Student: What are the two sequences?

Tutor: The target is an acyl carrier protein from Bacillota: MQTAYENEIKERVIEVVKRNSMFNAENVSESSNIRRDHGIDSIKMVELVVDLEDEFDIEVDSCSLSFENFSTVELIIRYVIGKAGNGGEA

The starting binder is a nanobody, numbered sequentially rather than by an antibody scheme: QVQLVESGGGLVQPGRSLRLSCAASGYIRNFRYMAWYRQAPGKQRELVASILSNGYASYADSVKGRFTISRDNGKNTVYLQMNSLKPEDTAVYYCNVGSRKYWGQGTQVTVSS

A model of the two together, with the target as the first chain:
């Protein structure tokens, strides 16, 4: 069961990714690969992560900054939910 | 409330070096990210290099091996060491803090013989 909170995070992540996309911004979805589908290469991924930190008031560990962890929008959403929610939906 | 002060630009011959500095002051929620952009006449502003507070640095392909970004966290200052300068490096260089949130006025770098 997905909460309204998690749906809000999903929508906000998609919006942040759209703002950072080099192309096909209107087609950003959970399945999107940010480099291949939207032109977000390694230097631009750092900007995306910082935008996410500002959007959600979180800090991303620098050891987590890699395409292995941030290659798709789905992975980004999961990361943000884990950081921003810090567990407890009440 | 946020002030970014850039310095170090100028006119140099090809093959020479310049070092840019940018000191950030005031309240900036996200001092973690500092970067240098540049914009040549008639071109889009492009990201040149970025650095996180832990020293993680990234570079555009066009400057790898020639430019080095560094920072002094105690002074909230970011540097760009530009070696082996080429005419195509001619641009206004902008300091950025907070991923396109705060910008300096820009400093002109001109590489010409």
């Amino acid at each position: 069961m997905q909460t309204a909170y998690e749906n809000e995070i999903k929508e906000r992540v998609i919006e942040v990714v759209k703002r950072n996309s080099m192309f096909n911004a209107e087609n950003v979805s959970e399945s999107s690969n940010i480099r291949r589908d939207h032109g977000i290469d390694s230097i631009k991924m750092v900007e995306l992560v910082v935008d996410l930190e500002d959007e959600f008031d979180i800090e991303v560990d620098s050891c987590s900054l890699s395409f292995e962890n941030f290659s798709t929008v789905e992975l980004i959403i999961r990361y943000v939910i884990g950081k921003a929610g810090n567990g407890g939906e009440a | 409330q946020v002030q970014l002060v850039e310095s170090g630009g100028g006119l140099v011959q090809p093959g020479r070096s310049l070092r840019l500095s940018c000191a950030a002051s005031g309240y900036i929620r996200n001092f973690r990210y500092m970067a240098w952009y540049r914009q040549a006449p008639g071109k889009q502003r492009e990201l040149v290099a970025s650095i996180l507070s832990n020293g993680y640095a990234s570079y555009a392909d066009s400057v790898k091996g020639r430019f080095t970004i560094s920072r002094d966290n105690g002074k909230n200052t970011v540097y760009l060491q530009m070696n082996s300068l080429k005419p195509e490096d001619t641009a206004v260089y902008y300091c950025n803090v907070g991923s396109r949130k705060y910008w300096g006025q820009g400093t002109q770098v001109t590489v010409s013989s």

Student: Where does it sit?

Tutor: On a largely helical site, where the target's I43, V46 and V50 form a hydrophobic patch beside its acidic E47, D51 and E53. All structures and outcomes here are computed, and none is confirmed by experiment.

Student: What does Y59->V do in the binder's CDR2?

Tutor: It is predicted to improve binding. Tyrosine and valine both only graze the target's I43, so the contacts don't explain the gain. This candidate becomes the baseline.

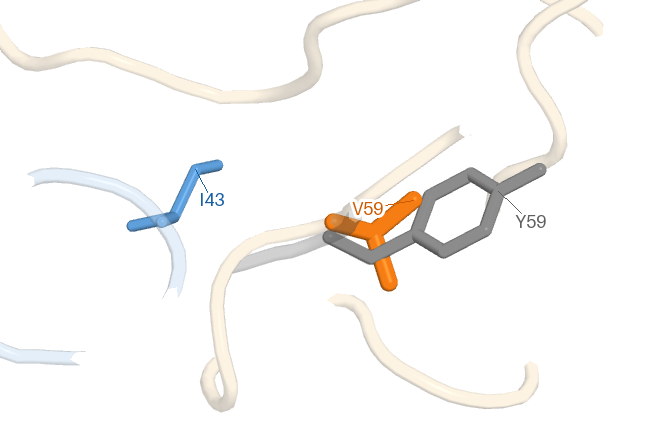
Y59->V near the target's I43, with the old side chain gray, the new one orange and target residues blue. Throughout, dashed lines are the polar contacts of just the one model drawn; the description keeps to bonds found in a majority of the models.

Student: And R100->G in CDR3?

Tutor: A large predicted loss. The arginine hydrogen-bonds to the target's N20 and forms salt bridges with its E47 and D51. Glycine has no side chain to do either, and the candidate has no reliable pose.

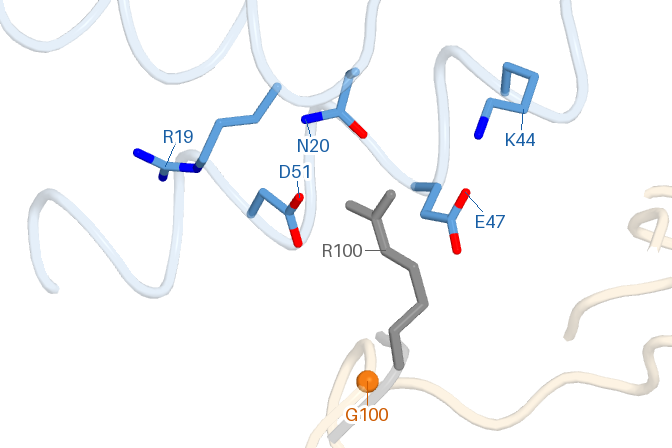
R100->G laid onto the earlier design's pose, with the target's N20, E47 and D51.

Student: What about R32->Y in CDR1?

Tutor: That is expected to hurt badly. R32 pairs with the target's E53 and E59 and hydrogen-bonds to the backbone of its V60. With tyrosine the binder's placement becomes uncertain, probably because a neutral ring cannot replace those salt bridges.

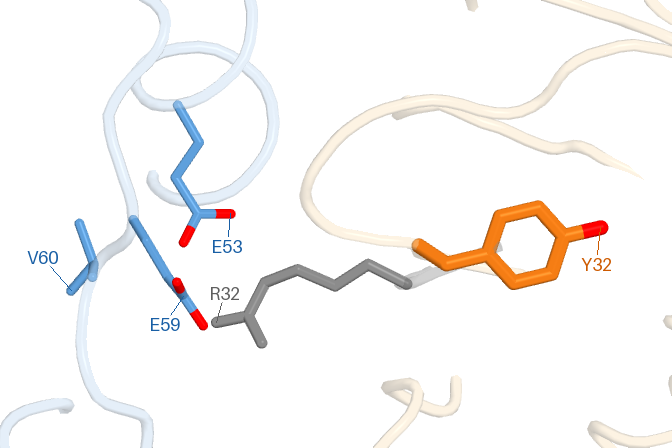
R32->Y with the target's E53, E59 and V60.

Student: How do N30->H in CDR1 and S99->E in CDR3 fare together?

Tutor: The pair is far inferior by the score. N30 only brushes the target's D54, while S99 rests on its V50 and hydrogen-bonds to its D51. No dependable pose remains. Glutamate may be repelled by the acidic surface, but the two replacements cannot be judged separately.

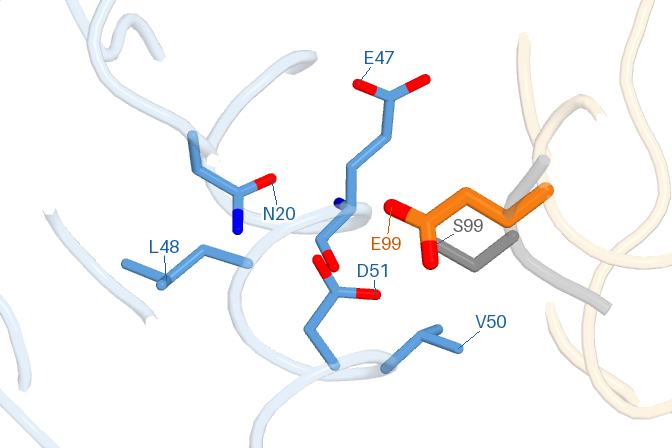
S99->E with the target's E47, V50 and D51.

Student: What happens with S50->T in CDR2?

Tutor: The predicted effect is negative. Serine lightly touches the target's I43 and V46, whereas threonine packs against I43. The binder's Y33 gains a hydrogen bond to the target's E47, but its N54 loses one to the target's S62. The extra methyl may shift the fit unfavorably.

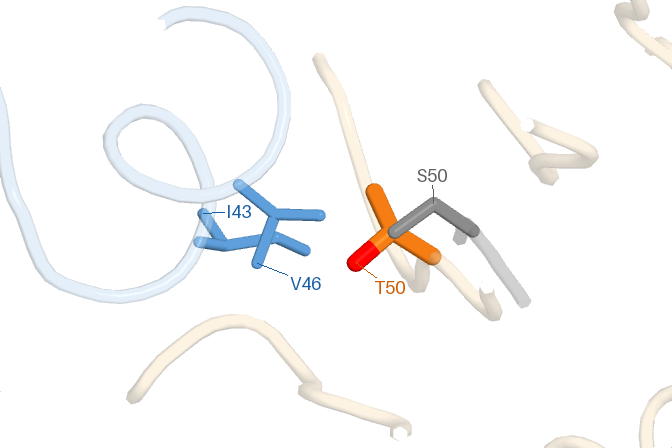
S50->T with the target's I43 and V46.

Student: And K101->R in CDR3?

Tutor: It is predicted to impair binding. Both side chains are positive and make only glancing contact with the target's D54. The binder's R100 even sheds a close approach to the target's like-charged K44, so the contacts offer no clear reason.

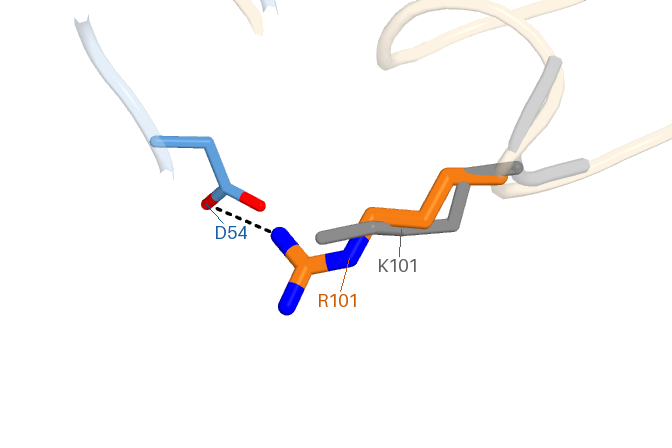
K101->R beside the target's D54.

Student: What about R29->G in CDR1 with S99->V in CDR3?

Tutor: Together they are expected to help, and both enter the baseline. Position 29 has no lasting target contact either way. At 99, valine gives up the hydrogen bond to the target's D51 and lies against its E47 and V50. The binder's Y33 gains a hydrogen bond to E47 and its Y56 settles against the target's S62, though its R100 stops packing against E47. A nonpolar side chain plausibly suits V50, but neither replacement can take sole credit.

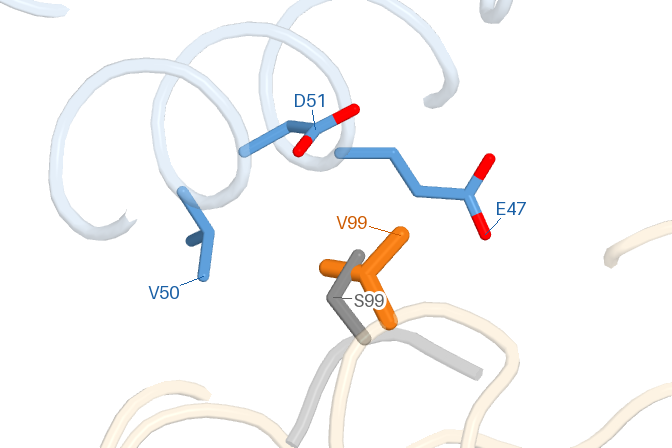
S99->V with the target's E47, V50 and D51.

Student: How does Y56->N in CDR2 do?

Tutor: It is predicted to impair binding severely. The tyrosine lies against the target's S62 and L65, and with asparagine the complex has no trustworthy arrangement. A small polar amide probably cannot cover the leucine as a ring does.

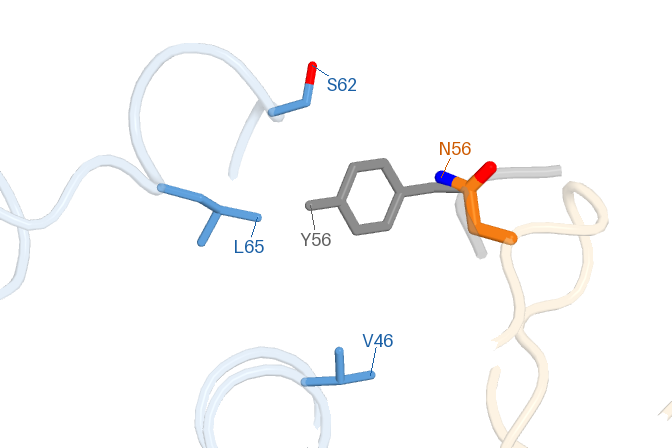
Y56->N with the target's V46, S62 and L65.

Student: What does R100->S give?

Tutor: A strongly negative predicted effect. Serine can hydrogen-bond, but it is short and neutral, so it seems unable to take over arginine's links to the target's N20, E47 and D51. As with glycine, the pose is unreliable.

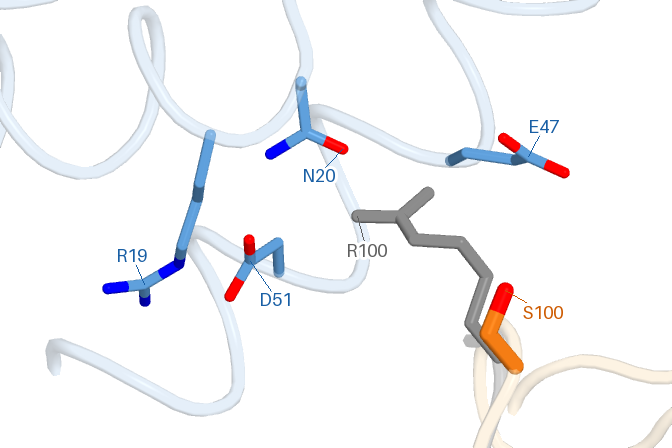
R100->S with the target's N20, E47 and D51.

Student: And L52->F in CDR2?

Tutor: That candidate is far inferior by the score. Leucine sits against the target's V46, while phenylalanine yields no convincing pose. Both are hydrophobic, so the likely trouble is the larger, rigid ring.

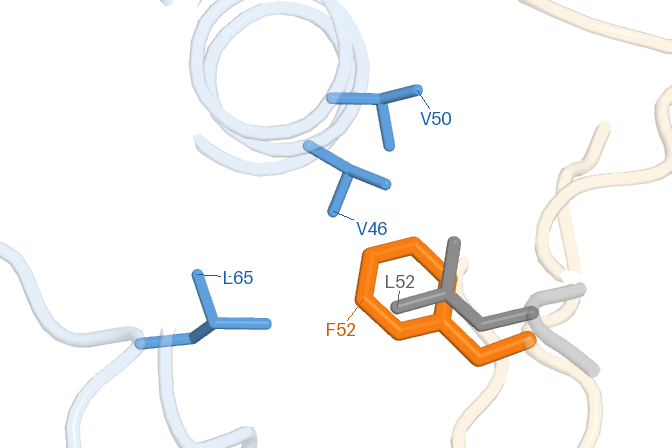
L52->F with the target's V46, V50 and L65.

Student: What about the binder's N54->D in CDR2?

Tutor: It brings a large predicted gain and joins the baseline. Asparagine by now only skims the target's S62, whereas aspartate hydrogen-bonds to it. The binder's V99 also gains contact with the target's D51. A carboxylate is a strong acceptor for a serine hydroxyl, which may explain why a negative charge suits this spot on an acidic target.

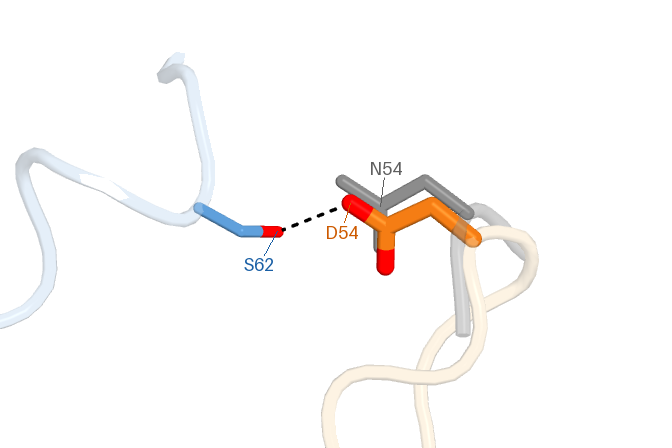
N54->D with the target's S62.

Student: How does Y33->R in CDR1 fare?

Tutor: It is expected to hurt a great deal. Tyrosine hydrogen-bonds to the target's E47 and covers both E47 and V50. Arginine keeps the V50 contact and forms a salt bridge with E47, but the binder's R100 loses its own bridge to that glutamate. The binder's L47 and V99 also lose contact with the target's K44 and D51, respectively. The two arginines may compete for one partner.

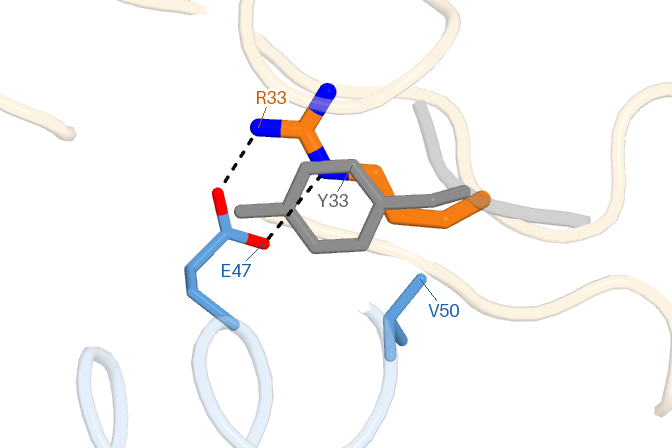
Y33->R with the target's E47 and V50.

Student: What happens with R100->Q?

Tutor: A predicted loss. Glutamine only grazes the target's K44 and E47. It avoids arginine's proximity to the positive R19 and K44 of the target, but forfeits the N20 hydrogen bond and both salt bridges. Those attractions apparently outweigh the repulsion.

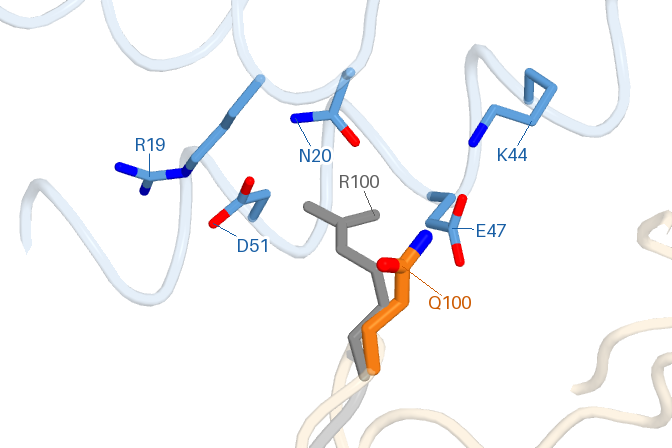
R100->Q with the target's R19, N20, K44, E47 and D51.

Student: And Y33->N combined with S50->T?

Tutor: The combination is inferior by the score. Asparagine still meets the target's V50 but loses the hydrogen bond and packing with its E47. Threonine presses against the target's I43 and V46, and the binder's R32 and Y56 gain contact with V50 and V46, respectively. Losing the E47 contacts may matter, but S50->T alone was unfavorable on an earlier baseline, so the blame is unclear.

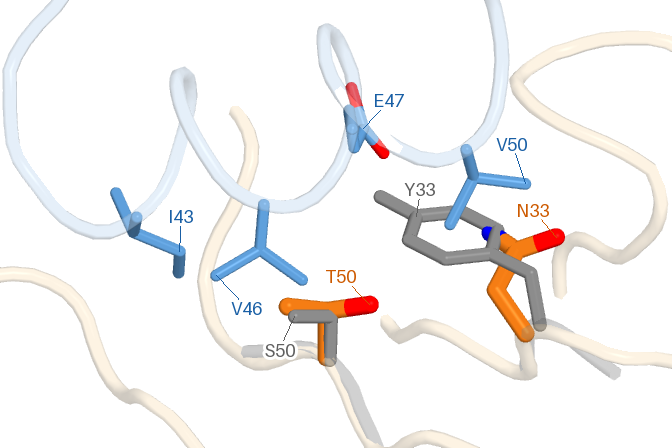
Y33->N and S50->T with the target's I43, V46, E47 and V50.

Student: What does Y56->D do?

Tutor: The predicted effect is sharply negative. The ring that covers the target's S62 and L65 is gone, and no credible pose emerges. Since neutral asparagine fares similarly, the lost packing is a likelier cause than the charge.

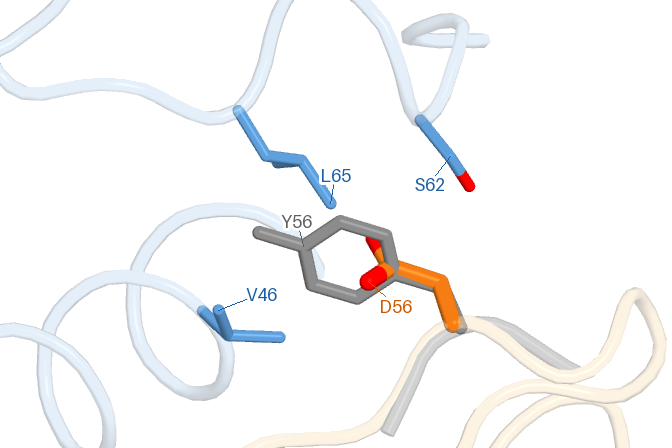
Y56->D laid onto the earlier design's pose, with the target's V46, S62 and L65.

Student: How about S58->R in CDR2?

Tutor: It is predicted to impair binding greatly. Arginine keeps serine's contact with the target's I43 and adds a hydrogen bond to its S42. Elsewhere, the binder's V99 loses contact with the target's D51, and its R100 is no longer near the target's R19. The long side chain may unsettle the fit, though these changes hardly account for so large a loss.

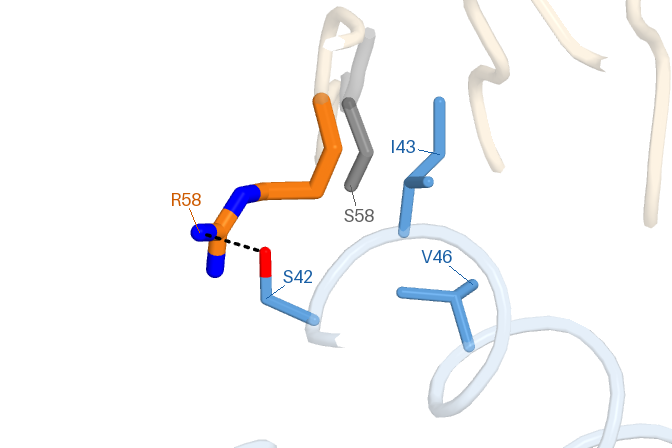
S58->R with the target's S42, I43 and V46.

Student: Which design comes out best overall?

Tutor: The one carrying R29->G, N54->D, Y59->V and S99->V. It is far superior to the start by the score, and its interface is modelled with confidence: QVQLVESGGGLVQPGRSLRLSCAASGYIGNFRYMAWYRQAPGKQRELVASILSDGYASVADSVKGRFTISRDNGKNTVYLQMNSLKPEDTAVYYCNVGVRKYWGQGTQVTVSS

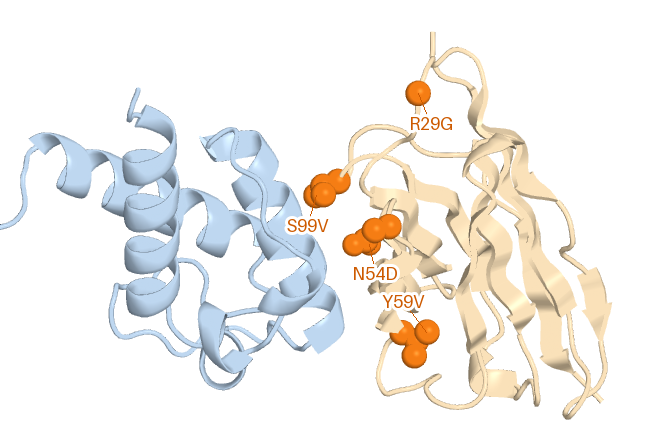
The final complex, with the target pale blue, the binder pale orange and side chains that differ from the start as orange spheres.

Student: So what does this target want from a binder?

Tutor: The predictions favor arginines at binder positions 32 and 100, the first facing the target's E53 and V60 backbone, the second its N20, E47 and D51. They favor tyrosine at 33 over the target's E47 and V50, tyrosine at 56 over its S62 and L65, leucine at 52 against its V46, and aspartate at 54 to bond with its S62. Valine at 99 fits beside the target's V50, though its support comes from a paired replacement. The binder's framework Y37 and L47 also meet the target's E47, but are never varied.

The predictions disfavor neutral residues at 32 or 100, small polar ones at 56, and extra bulk at 50, 52 or 58. They also disfavor arginine at 33, where even a new salt bridge on this acidic surface comes at the expense of an existing one.